A glycine in an exposed strand marks this site on a response regulatory domain-containing protein from Gammaproteobacteria. With no side chain, it leaves room for a binder to lie close against the backbone.

Target: MENNKSGTILVVEDEPGVRDVAVQMLEFAGFDVIEAVDAASGLQRFKENPQIDLVFTDVIMPGGTSGIEMSKEILVQNPHILILLATGYLDKAEALIDKAAHSSNIAGVAKPYDINIIPDLISSMISSASAEPL

Starting minibinder: SKYSYEAKKVEMSGQDWVEVIVYDEDGEVALTIYVNLETGSLIWFLDKKVDNLSELLKKYSAAGYEYYLNN

Predicted complex (target, then binder):
């Protein structure tokens, strides 16, 4: 019974096939999923949906704004948001630490990632954040 | 003045991984890396601000692969 996970995930991915697979996998696992195609729409969806627990974002996307720059803006607005980066290119990811409430809110997975591990990884990040003292 | 590490095999999601825990000069965890030896998957958690994250990821993911080959 894989439909037992809980939380709201913002998936930010410009490639439609990759985005569709990620959305379907997370919905099958039991998450509520909100999707965005670029950094600008990701920021808009975040503002519209205060229930978002975690942002799962590609780092390099068309349109000039990276997933890291988007994530910095999100963390300025809510430092408790969890960030999972999809990329091995991380020269600026350290900047997210300064904005996050806890360093453990920031993780990454190298592309190409194994689709089968993502629901458990996200669930573990959400569970760990709920257990941390303030 | 350099980072140190420990490596060990772990099981996650029914698959075998190597966990590499990277410590700073004070012995505090700075970065935790998981490498999957069959798929090549790489996961990391940034536990504190570090100098040159991409260099650390390259170095210590390689350490994880070496640990597997020798154990």
């Amino acid at each position: 019974m894989e439909n037992n996970k809980s939380g709201t995930i913002l998936v930010v991915e410009d490639e439609p096939g990759v985005r569709d697979v990620a959305v379907q996998m997370l919905e099958f696992a039991g998450f509520d999923v909100i999707e965005a195609v670029d950094a600008a729409s990701g920021l808009q969806r975040f503002k519209e949906n205060p229930q978002i627990d975690l942002v799962f974002t590609d780092v390099i996307m068309p349109g000039g704004t990276s997933g890291i720059e988007m994530s910095k803006e999100i963390l300025v607005q809510n430092p408790h948001i969890l960030i999972l980066l999809a990329t091995g290119y991380l020269d600026k990811a350290e900047a997210l630490i300064d904005k996050a409430a806890h360093s453990s809110n920031i993780a990454g997975v190298a592309k190409p990632y194994d689709i089968n591990i993502i629901p458990d990884l996200i669930s573990s990040m959400i569970s760990s954040a709920s257990a941390e003292p303030l | 003045s350099k980072y140190s590490y420990e490596a060990k095999k772990v099981e996650m999601s029914g698959q075998d991984w190597v966990e590499v825990i990277v410590y700073d000069e004070d012995g505090e965890v700075a970065l935790t890396i998981y490498v999957n030896l069959e798929t090549g998957s790489l996961i990391w958690f940034l536990d504190k601000k570090v100098d040159n994250l991409s260099e650390l990821l390259k170095k210590y993911s390689a350490a994880g692969y070496e640990y597997y080959l020798n154990n």

Every structure and effect described here is a model's prediction, plausible but not checked by experiment.

The glycine is target G108. The binder's fourth strand runs beside it, with L42, W44 and L46 making backbone hydrogen bonds to target A110, G108 and I106. Between them, binder I43 and F45 face target I117, L121 and A107. Substitutions are always in the binder, and each variant is built on and compared with the running best, initially the starting design.

I43S+L46H+D47E is predicted to diminish binding sharply. The model finds no reliable placement for it. Polar side chains replace I43, which covered target I117 and L121, and L46, which covered I97, so lost hydrophobic contact is a likely cause.

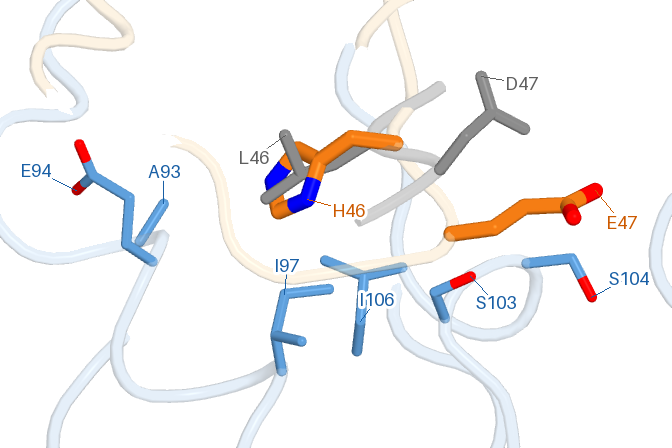
L46H and D47E, overlaid on the earlier pose near target I97 and S103, with old side chains gray, new ones orange and target residues blue. In every panel, a dashed line is a polar contact in that particular model; the description keeps to bonds found in a majority of the models.

I43V+F45H+L46I+L53I is disfavored by the calculation. V43 trades target I117 for V109, the more polar H45 loses L121, and I46 lacks the backbone bond to I106. A new hydrogen bond from I53 to target E94 apparently cannot compensate.

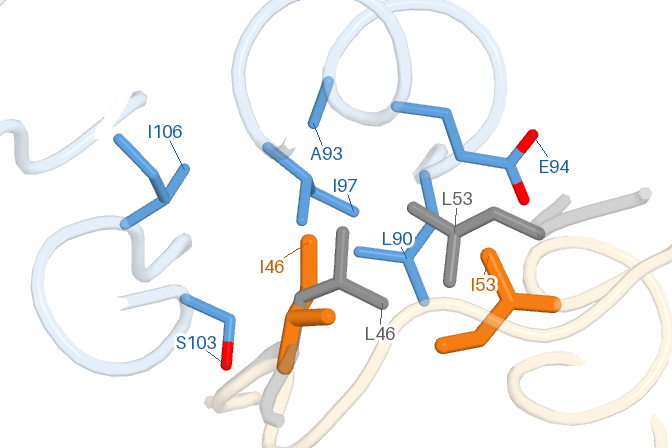
L46I and L53I with target E94, I97 and I106.

With W17L+F45Y+V50R+L53G, predicted binding diminishes. The binder docks differently: Y45 leaves target L121 for L90, E94 and G108, while L17 loses I117. R50 gains a salt bridge to target E94, but G53 has no side chain to rest there. The changed pose obscures individual effects.

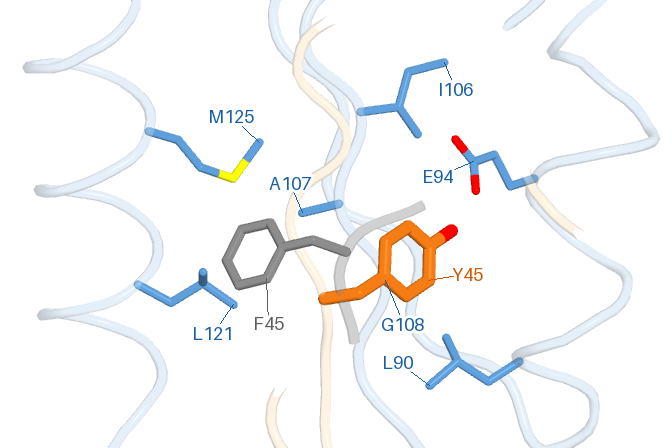
F45Y with target L90, E94, G108 and L121.

The calculation strongly disfavors S13N+I43T. No dependable complex emerges. S13 had hydrogen-bonded to target D120, and I43 lay against I117 and L121. Threonine brings a hydroxyl to that greasy patch, making this the second poor result with a polar residue at 43, though neither is tested alone.

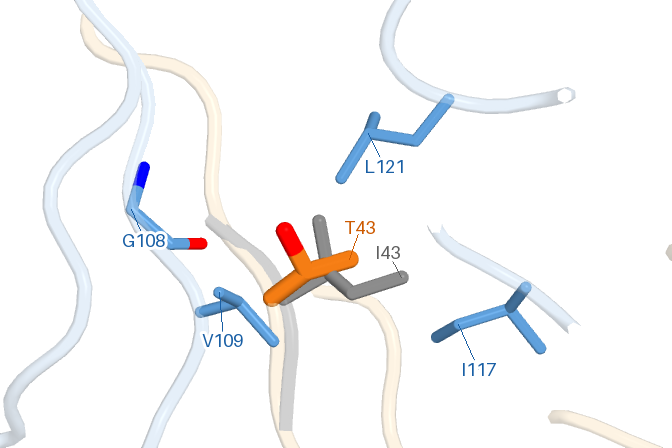
I43T, overlaid on the earlier pose near target I117 and L121.

S41Y+L42F+F45V+L53R is predicted to diminish binding greatly. Its position on the target is unresolved. Valine may be too short to span target A107 and L121 as F45 did, and the new rings at 41 and 42 may crowd the strand near A110.

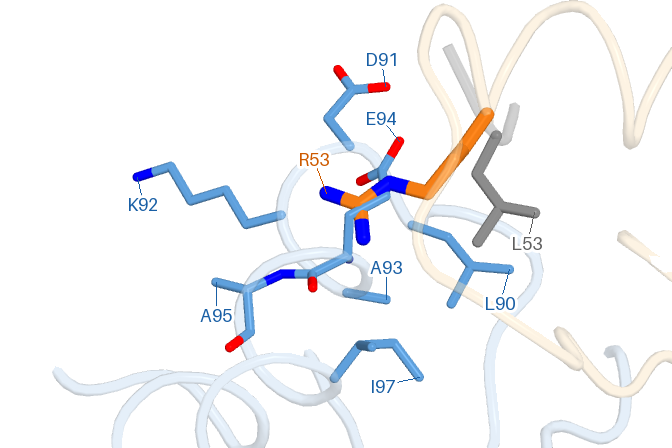
L53R, overlaid on the earlier pose near target D91 and E94.

W44F+D47H is predicted to boost binding, and it becomes the running best. F44 keeps the backbone bond to target G108, giving up L85, A93 and I106 while reaching T87. H47 loses the hydrogen bond to target S103, and F45 gains M125. The smaller ring may seat the strand better, although either substitution could be responsible.

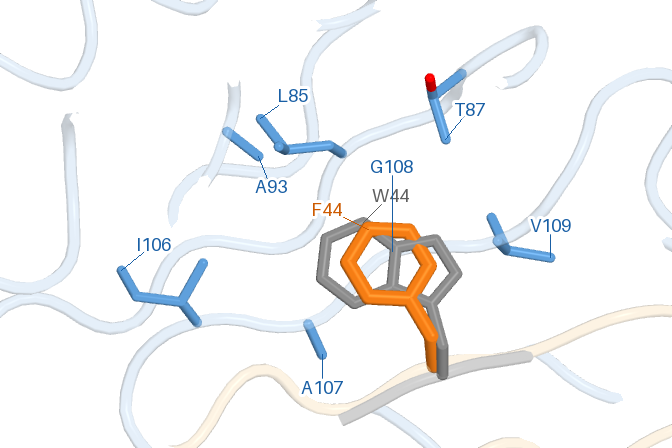
W44F with target L85, T87, A107 and G108.

F45I+K58L is heavily disfavored. The binder shifts, and I45 retains target L121 but loses A107 and M125. Position 58 makes no lasting contact with either side chain, so the likelier explanation is that branched isoleucine cannot replace the broad phenyl ring.

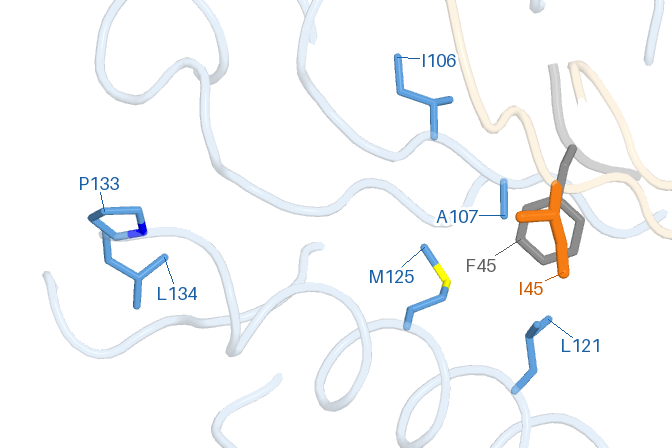
F45I with target A107, L121 and M125.

For D51E+N52K, the calculation predicts greatly diminished binding. Both positions only graze the target: 51 stays near E94, and 52 moves from E94 toward D91. Binder F44 gains L90 and L53 loses A93. These small changes do not explain so large an effect.

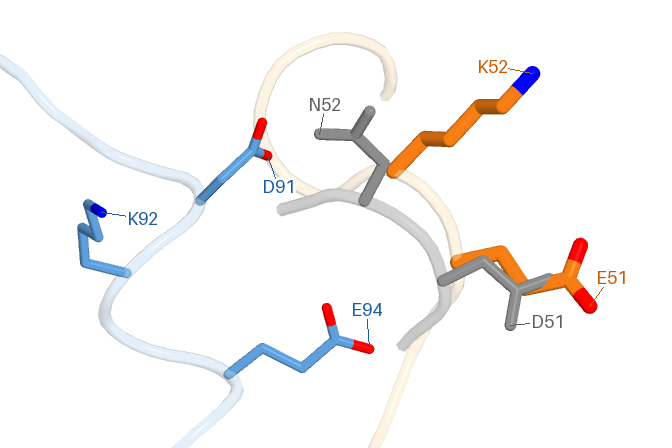
D51E and N52K with target D91, K92 and E94.

L42E+F45M+K49R+K58E is also strongly disfavored. E42 keeps its backbone bond but stops resting against target Y89 and A110, and M45 holds only L121. R49 preserves the salt bridge to target D98 and adds a bond to S103, yet loses I97. Polar contacts seem a poor replacement for this nonpolar coverage.

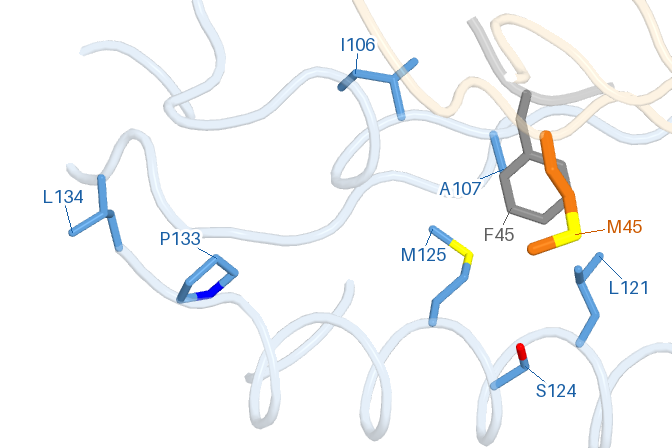
F45M with target A107, L121 and M125.

The calculation favors S13A+D16E+Y34R+E38K, which is carried forward. A13 exchanges a hydrogen bond to target D120 for close contact with I117 and D120. Binder M12, I43 and F44 gain I117, V109 and L90 respectively, while L42 slips off A110. Better burial of I117 may help, but the other substitutions, all without persistent contacts, could act through the fold or overall charge.

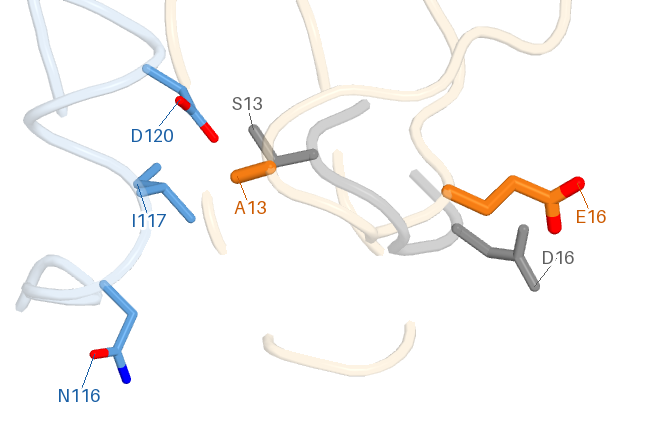
S13A and D16E with target N116, I117 and D120.

A13L+Q15R+F44M leaves predicted binding essentially unchanged, so the running best stays. L13 touches the same residues as alanine, and M44 retains target L90 and the backbone bond to G108. R15 loses the hydrogen bond to target D114. These positions appear tolerant, unless gains and losses cancel.

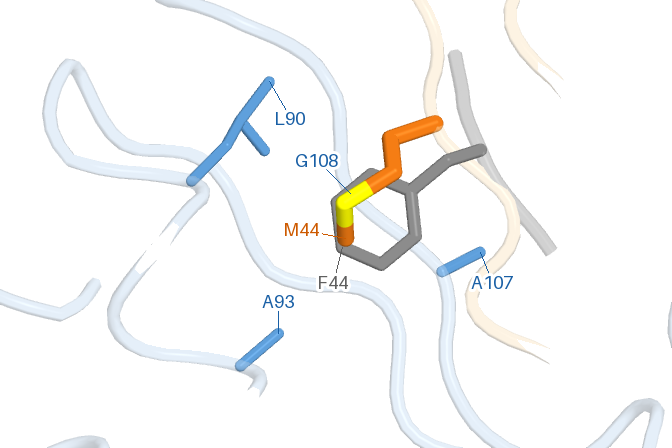
F44M with target L90, A93 and G108.

Q15Y+H47V+L53R is predicted to diminish binding substantially. Y15 keeps the bond to target D114 and adds I117, V47 hydrogen-bonds to S103 through backbone, and R53 forms a salt bridge with E94. However, binder M12, I43 and S54 lose I117, V109 and D91. Those losses may matter, but the contacts offer no clear explanation.

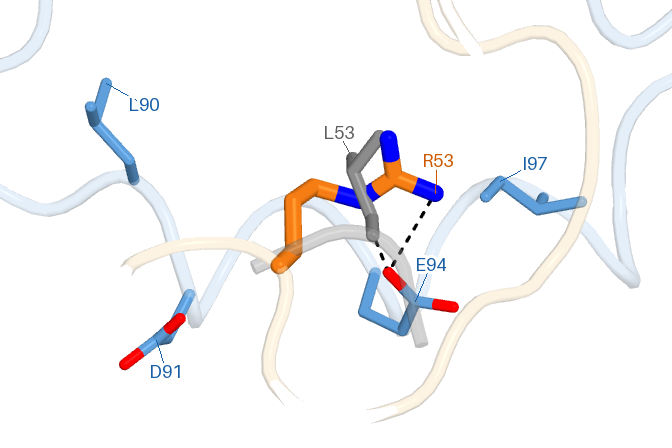
L53R with target L90, D91 and E94.

F44Y+F45A+H47Y+S54K is disfavored by a wide margin. Y44 loses target L90, A45 no longer reaches L121, and K54 gives up close contact with D91. Y47, like the histidine, only brushes the target loop. Removing the ring at 45 plausibly leaves a hydrophobic gap.

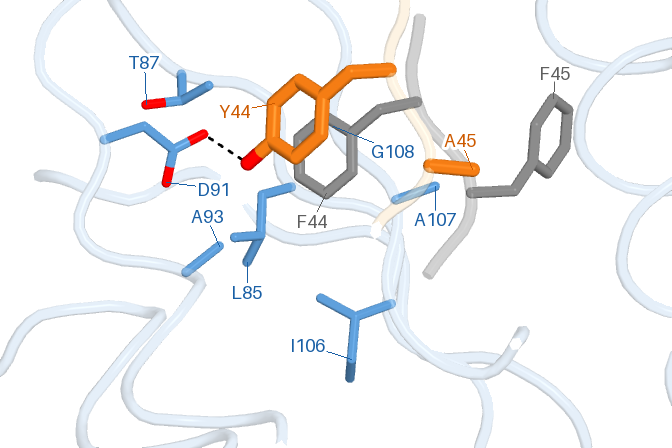
F44Y and F45A with target A93, I106, A107 and G108.

W17F+N52S+Y67W is favored by the calculation and becomes the running best. F17 still rests against target I117, S52 remains at the fringe of E94, and W67 lies outside the interface. Binder A13 gains a backbone bond to D120 and H47 settles against S103, while I43 loses V109. A subtle improvement in fit is possible, but no single substitution can claim it.

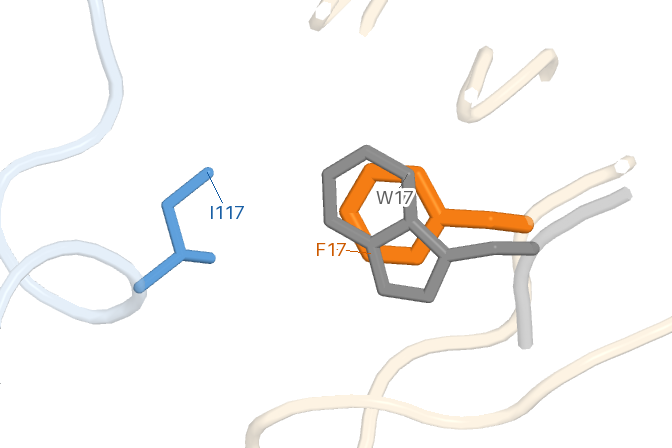
W17F with target I117.

Predicted binding diminishes steeply with F44G+F45Q+L46A+H47W. The model cannot settle on a docking arrangement. The variant strips away side chains that covered target L90, A93, I97, A107 and L121, and glycine probably loosens the strand too.

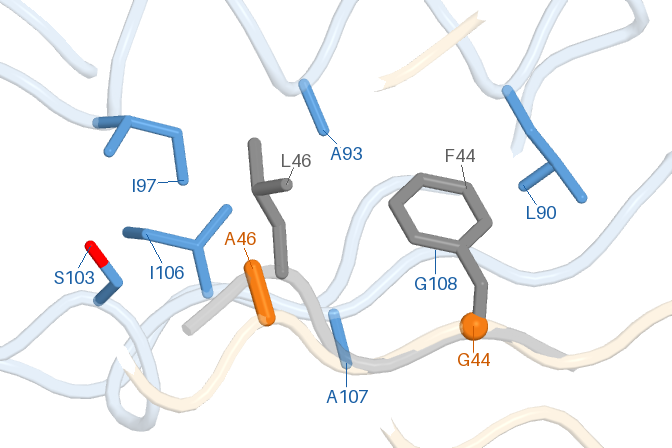
F44G and L46A with target L90, A93, I97 and G108.

H47D+S52N is disfavored. Both positions revert to their starting residues: D47 recovers the backbone bond to target S103, and N52 stays marginal to E94. Binder K49 loses I97, although I43 and V50 gain V109 and E94. This suggests that H47, S52 or both contributed to the earlier gains.

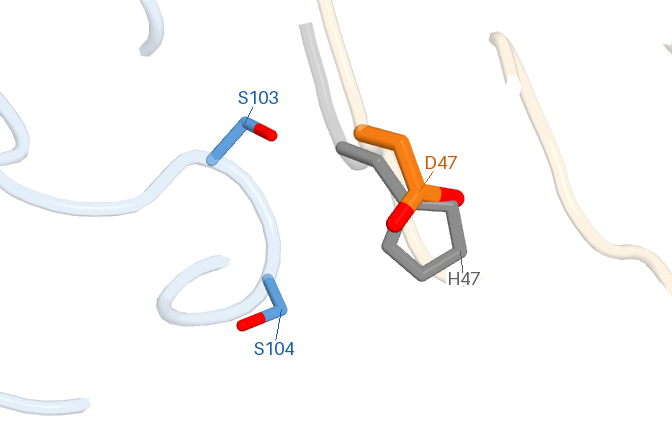
H47D with target S103 and S104.

The best design overall combines W44F+D47H, S13A+D16E+Y34R+E38K and W17F+N52S+Y67W. It is predicted to boost binding greatly over the start, with a confidently modelled interface.

Final minibinder: SKYSYEAKKVEMAGQEFVEVIVYDEDGEVALTIRVNLKTGSLIFFLHKKVDSLSELLKKYSAAGYEWYLNN

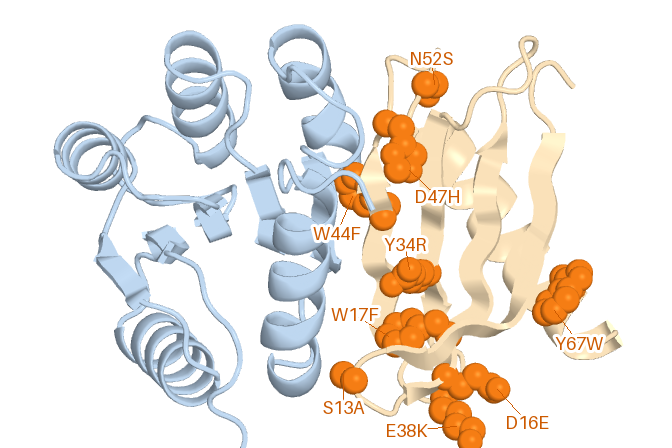
The final complex, target pale blue and binder pale orange, with side chains that differ from the start as orange spheres.

For this target, the predictions favor a binder strand paired with target I106, G108 and A110 and lined with hydrophobic side chains. Binder L42 covers A110, I43 covers I117 and L121, and L46 covers A93 and I97. Position 45 appears to want phenylalanine across target A107 and L121, since every variant replacing it fares worse, though always alongside other substitutions. Position 44 suits phenylalanine near target L90 and seems to tolerate methionine.

Around that strand, the calculation favors nonpolar M12, A13 and F17 over target I117, H47 beside S103, K49 bridging to D98, and leucines at 53 and 57 against the helix bearing L90 and E94. It disfavors variants that put polar or very small side chains into positions 42 to 46, and none that adds a salt bridge to target E94 comes out ahead.